Student: The target is a Paenibacillus HTH LytTR-type domain-containing protein: MRVLREDGSGYELDDDEIVFFTTHNNVISVHTRTERYIVPTTLDQLSKAYQDLSFDKVDRSYSVRIDRIEGYHAVRKAVYFEEETTDNTKYAPVSEPNMKKVLKHLEQKKDQP

The starting minibinder is: QSILENYLERSKQLTSSFKSLYKEYNSLSEEERKKNKEEYIKKFRILIGWKEFLKELFLRLLKVEEKENQ

The two are predicted to dock like this:
Amino acid sequence: MRVLREDGSGYELDDDEIVFFTTHNNVISVHTRTERYIVPTTLDQLSKAYQDLSFDKVDRSYSVRIDRIEGYHAVRKAVYFEEETTDNTKYAPVSEPNMKKVLKHLEQKKDQP
Amino acid sequence: QSILENYLERSKQLTSSFKSLYKEYNSLSEEERKKNKEEYIKKFRILIGWKEFLKELFLRLLKVEEKENQ
């Protein structure tokens, strides 16, 4: 995916590193586990264009890569994408209407070998 | 709204942003242009990057639509 760094430089981001999208001030932030990049589109268009990579909208402002979710933090009401969390871990909130599908996916992942 | 109509609309908005940036730069004195040249190059590069992204995005959306129609 062709993205912008925060300094405005162009970058060719490996799609496999992407874990979620967010909306911020009419631009979309593309998140890896550690980095953030910017693209000028809507959350709906980006989620649709990348739906074959398991992106799904789980909040008004968040679209997450479902197959990269490692767990759910009940107090934060948010998913995370790392096996072990730290103070620097990124979280993506999940709205109440989307909670069931996220928890279903995590239960299915836990039951698979 | 069709994918092609949306792309045209987004491209028109981006062209307007390029024109506004160029007008802003040309309204400066020669001394202000020299002082701020790197800042304007950075802003111009951002708009170029957005144009490149929009092209990739809409090519992907067209591909998704083709699969859905098969």

Where do they meet?

Tutor: The site spans the target's opening strand, M1 to L4, the stretch from I38 to T41, and a helix carrying Q45 to Y50. The binder lays its second helix across them, with some help from its first. All structures and binding outcomes here are computed, not measured.

Student: The first trial is F53→W, in the second helix, where F53 rests against target M1, V39, P40 and T41. Is it predicted to outperform the starting design?

Tutor: No, it underperforms, with no reliable bound arrangement. The larger ring may not fit among those residues.

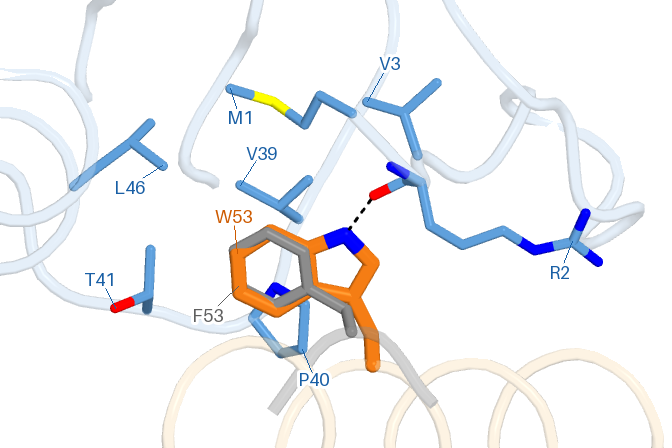
F53→W near target M1, V39, P40 and T41, with the old side chain gray, the new one orange and target residues blue. Dashes in these pictures mark polar contacts in a single prediction; the description keeps to bonds found in a majority of the models.

Student: On the same helix, K42 lies against target D7. Does K42→R make a weaker or stronger predicted partner?

Tutor: Apparently neither. Arginine only grazes D7, and binder I46 loses touch with target L4. Keeping the positive charge may be enough.

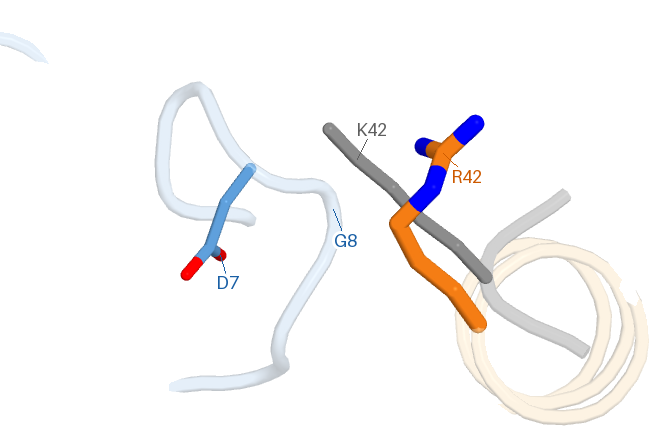
K42→R beside target D7 and G8.

Student: A turn along, I46 touches target L4 and G8. Where does I46→L stand in the predictions?

Tutor: Level with the start. Leucine keeps L4 but not G8, and binder K42 leaves target D7. Either greasy side chain seems adequate.

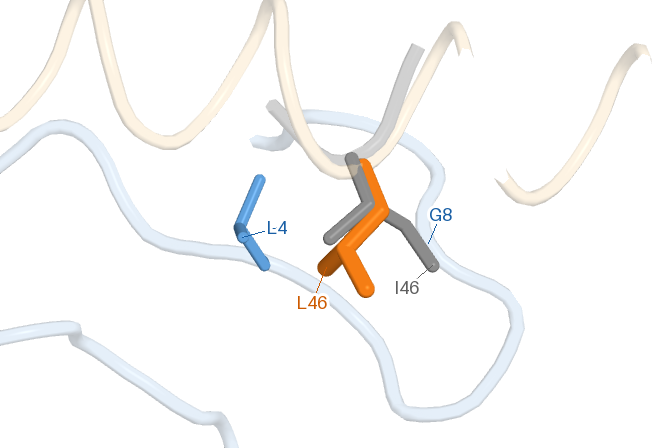
I46→L beside target L4 and G8.

Student: Back to F53 and its patch around target M1 and P40. Does F53→K give a stronger predicted partner?

Tutor: No, a weaker one, without a dependable pose. Lysine would put a charge on a largely nonpolar patch. Together with the tryptophan result, that suggests both size and chemistry matter here.

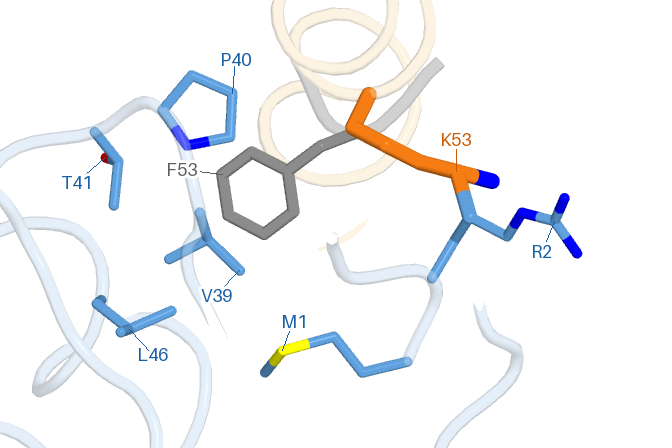
F53→K among target M1, V39, P40 and T41.

Student: Further down the second helix, L61 leans on target K48 and A49. Is L61→F expected to beat the start?

Tutor: No, it does worse, and its placement on the target is uncertain. A rigid ring may be too bulky against the target's helix.

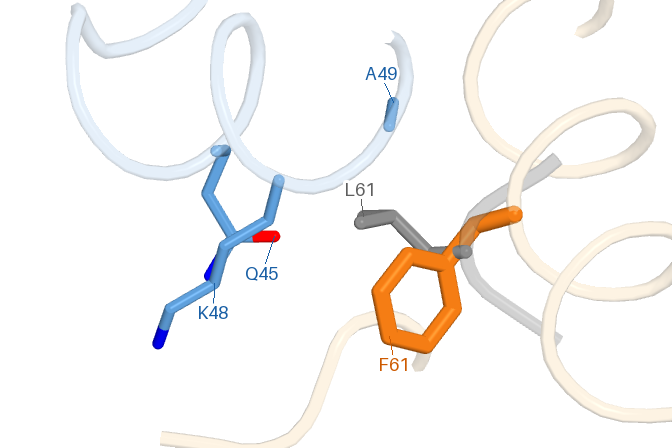
L61→F facing target Q45, K48 and A49.

Student: And L61→D, next to that same target K48: weaker or stronger in the model?

Tutor: Weaker, it appears, again with no trustworthy pose. Despite the nearby positive charge, leucine probably serves to cover A49 and the hydrocarbon stem of K48, which aspartate does poorly.

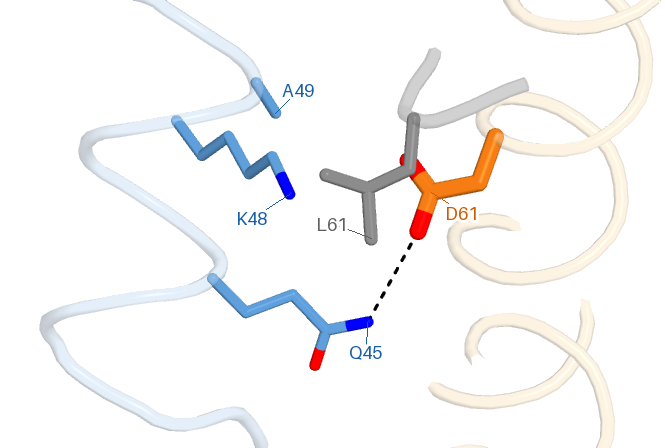
L61→D facing target Q45, K48 and A49.

Student: In the first helix, R10 hydrogen-bonds to target Q45 and the backbone of P40. Where does the model put R10→M?

Tutor: Level with the start. Methionine merely brushes target P40, T41 and Q45, and binder N6 also loses its bond to Q45. Those bonds seem dispensable, perhaps because water can replace them.

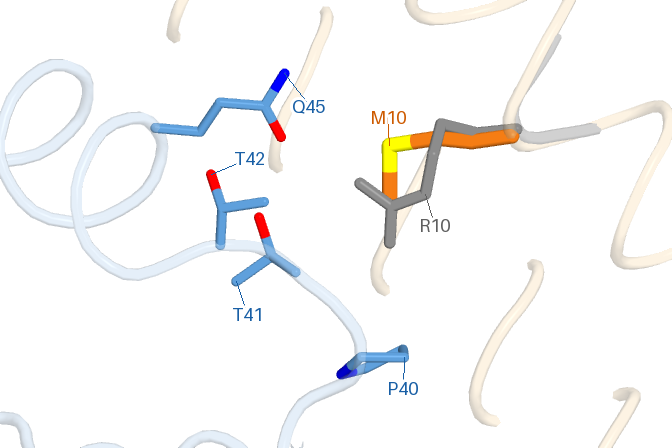
R10→M near target P40, T41, T42 and Q45.

Student: F58, in the second helix, only skims target Q45. Does F58→N give a stronger predicted partner?

Tutor: No, an equivalent one. Asparagine makes no lasting contact, though binder V64 picks up target A49 and binder E68 bonds to target Q51. The ring was probably contributing little.

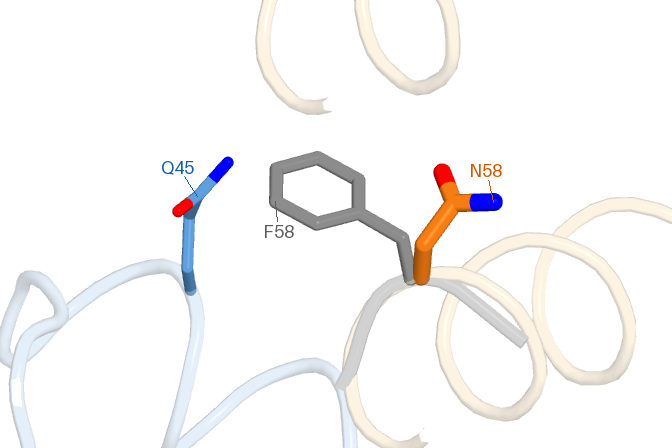
F58→N near target Q45.

Student: Is F58→Y, beside the same target Q45, predicted to outperform the start?

Tutor: Yes, and it becomes the current lead. Tyrosine hydrogen-bonds to Q45, plausibly because the ring carries its hydroxyl further than asparagine can reach. The gain comes even though binder I46 loses target L4 and binder E56 sits near the like-charged target D15.

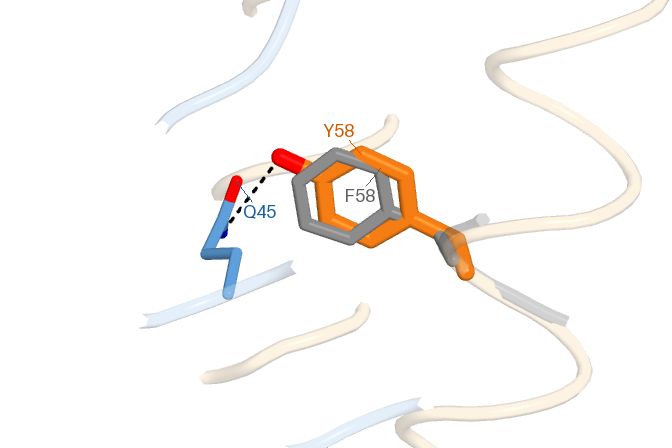
F58→Y near target Q45.

Student: The binder's R45, in the second helix, has no steady contact with the target. Is R45→N predicted to be weaker or stronger than the current lead?

Tutor: Stronger, it appears, so it is carried forward alongside Y58. Asparagine has no steady contact either. Binder I46 regains target L4, while binder K42 loses a bond to the backbone of target D7. These shifts don't clearly explain the gain.

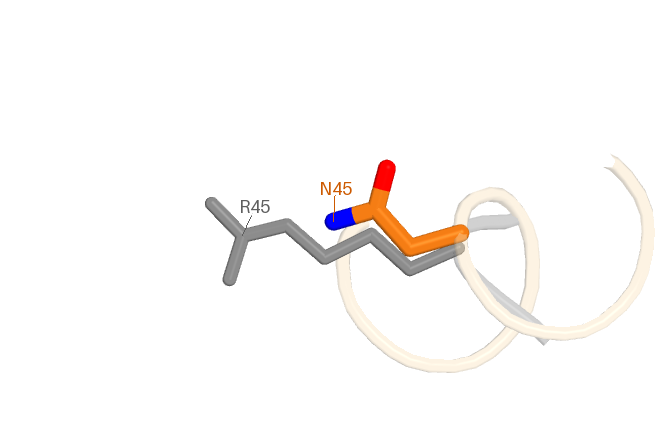
R45→N, with no target residue close enough to be drawn.

Student: W50, midway along that helix, covers target L4 and P40. Where does W50→F stand in the predictions?

Tutor: Behind the current lead. Phenylalanine touches the same residues, so the contacts alone don't explain it. The smaller ring may cover them less fully in this design.

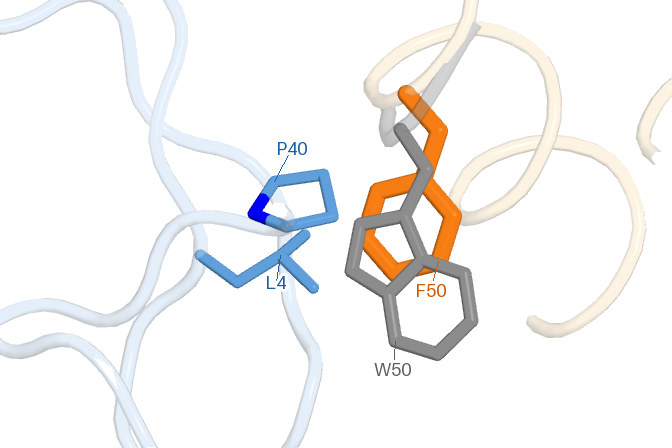
W50→F against target L4 and P40.

Student: L57, also in the second helix, now nestles against target L46. Does L57→I give a stronger predicted partner?

Tutor: No, a much weaker one. Isoleucine touches target L46, A49 and Y50, while binder E52 loses target R2. Branching next to the backbone may disturb how the helix seats, and isoleucine also favors helices less than leucine does. Touching more residues need not mean fitting better.

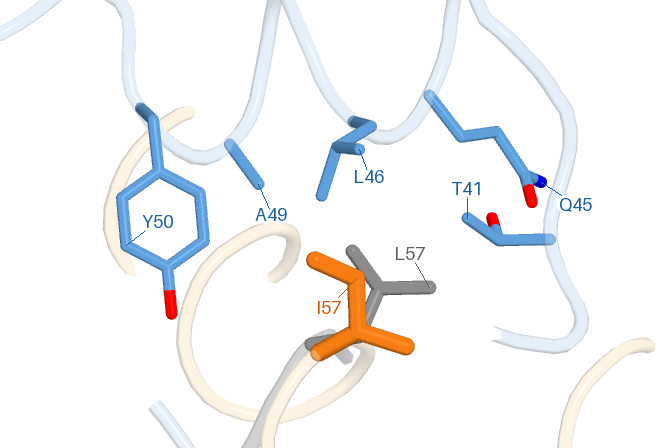
L57→I near target Q45, L46, A49 and Y50.

Student: A turn further on, R60 forms salt bridges with target D15 and D52, lies against A49 and Y50, and hydrogen-bonds to Y50. Is R60→E expected to beat the current lead?

Tutor: No, it falls far behind, with no convincing bound pose. Reversing the charge presumably turns attraction to those aspartates into repulsion.

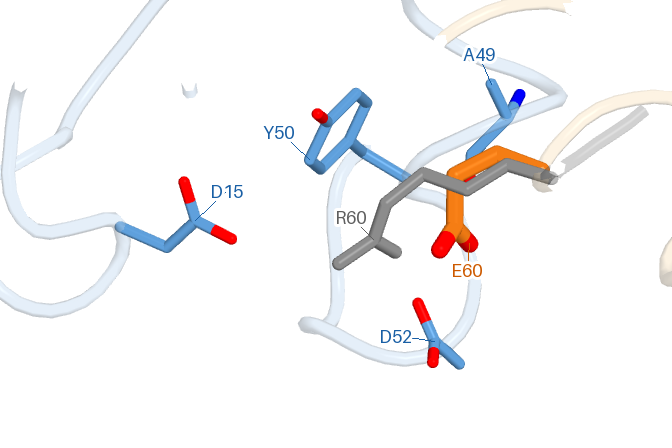
R60→E, laid onto the earlier design's pose, near target D15, A49, Y50 and D52.

Student: Nearby, binder E56 sits close to target E12 and D15, all negatively charged. Is E56→Q weaker or stronger in the model?

Tutor: Apparently neither. Glutamine contacts target M1 and R2 and hydrogen-bonds to E12 and the R2 backbone. Binder F53 gains target R2, while binder N6 loses its bond to target Q45. The chemistry looks tidier, but the repulsion may have cost little. E56 stays.

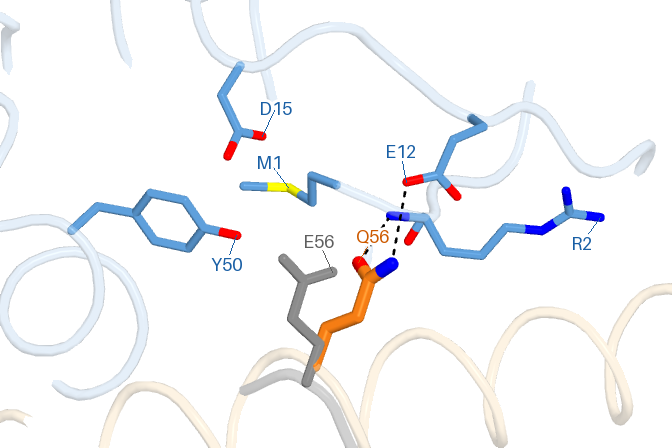
E56→Q near target M1, R2, E12 and D15.

Student: G49, in the second helix, hardly reaches target R2 and L4. Where does the model place G49→T?

Tutor: Ahead, making it the current lead, with Y58 and N45 retained. Threonine fits against target V3, L4 and G10, and binder F53 now touches target R2. It likely fills a gap that glycine, having no side chain, leaves open.

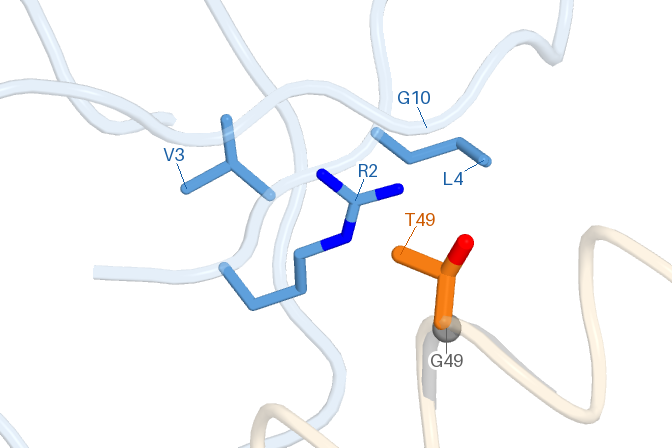
G49→T against target R2, V3, L4 and G10.

Student: With T49 in place, binder W50 touches target L4, I38, V39 and P40. Does W50→F give a stronger predicted partner here?

Tutor: No, an equivalent one, so W50 stays. Phenylalanine keeps only L4 and P40, yet the earlier penalty is gone. Perhaps T49, which also covers L4, makes the larger ring less necessary. A mutation's effect can depend on its neighbors.

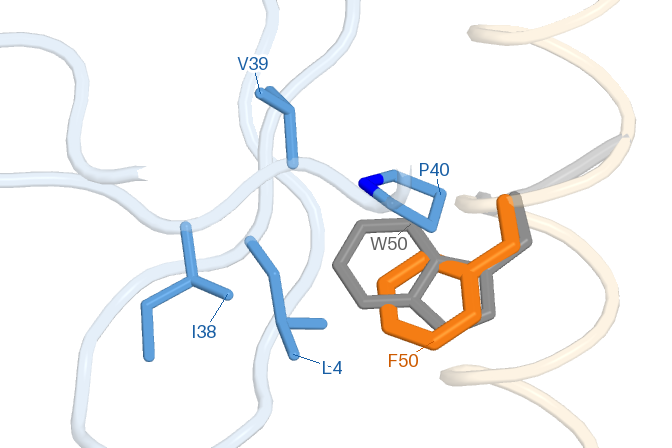
W50→F near target L4, I38, V39 and P40.

Student: Binder E56 still faces target E12 and D15. Is E56→Q predicted to outperform this lead?

Tutor: No, it is on par again and is not kept. Glutamine makes the same contacts with target M1, R2 and E12, while binder R60 trades its hydrogen bond to target Y50 for one to the A49 backbone. Removing this charge again seems to matter little.

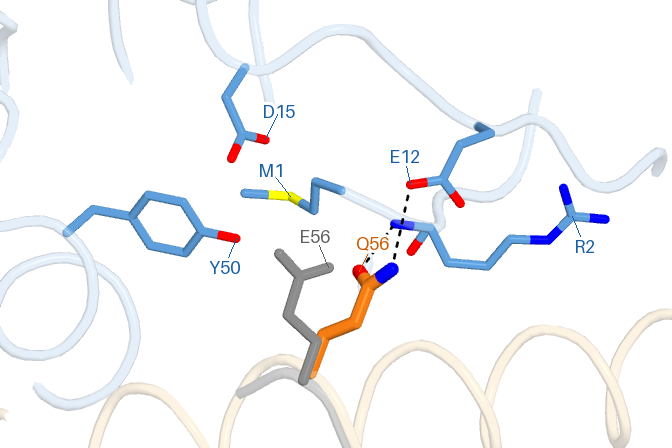
E56→Q near target M1, R2, E12 and Y50.

Student: Binder L61 now rests on target Q45, K48 and A49. Is L61→M a weaker or stronger predicted partner?

Tutor: Weaker, it appears. Methionine keeps K48 and A49 but not Q45. Binder L57 loses target L46 and binder Y58 its bond to Q45, while binder E56 moves toward target M1 and R2, away from D15. With phenylalanine and aspartate also worse, leucine's particular shape probably helps seat this end of the helix.

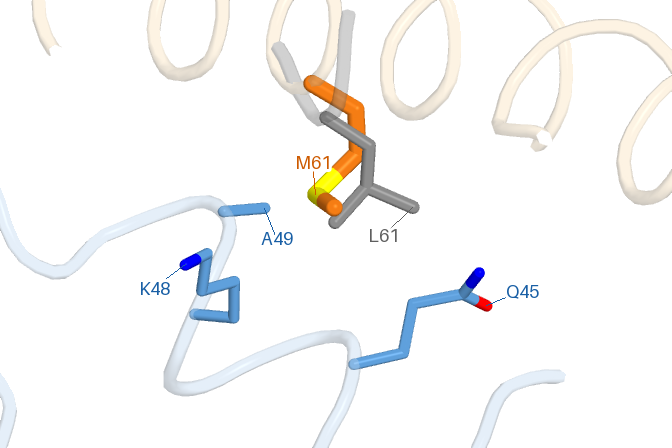
L61→M facing target Q45, K48 and A49.

Student: Which design comes out best overall?

Tutor: The one combining F58→Y, R45→N and G49→T. It has a confidently modelled interface and is predicted to bind far better than the start: QSILENYLERSKQLTSSFKSLYKEYNSLSEEERKKNKEEYIKKFNILITWKEFLKELYLRLLKVEEKENQ

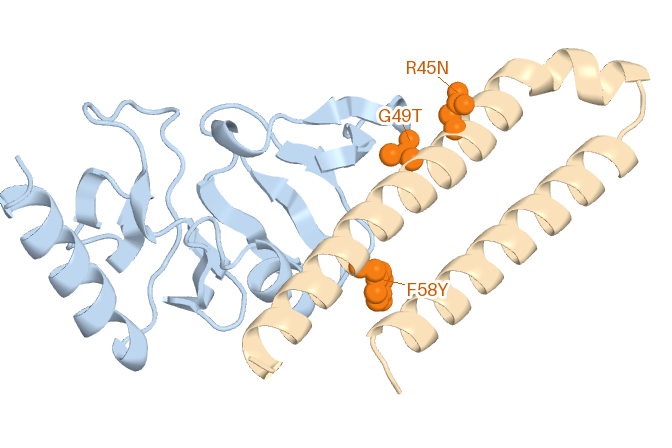
The final complex, with the target pale blue, the binder pale orange and the side chains that differ from the start as orange spheres.

Student: What does this target want from a binder?

Tutor: The predictions favor a helix with a closely fitted nonpolar face: F53 over target M1 and V39 to T41, L57 against target L46, and L61 on target Q45, K48 and A49. They also favor a positive R60 reaching target D15 and D52, a small side chain like T49 against the target's opening strand, and Y58 donating or accepting a hydrogen bond at target Q45. Binder position 45 does better with asparagine than arginine, for unclear reasons.

Position 50 suits an aromatic ring over target L4 and P40, with tryptophan the safer choice. Binder positions 10, 42, 46 and 56 tolerate the replacements tried. The predictions argue against extra bulk or charge at 53 and 61, even methionine at 61, and most strongly against isoleucine at 57 or a negative charge at 60.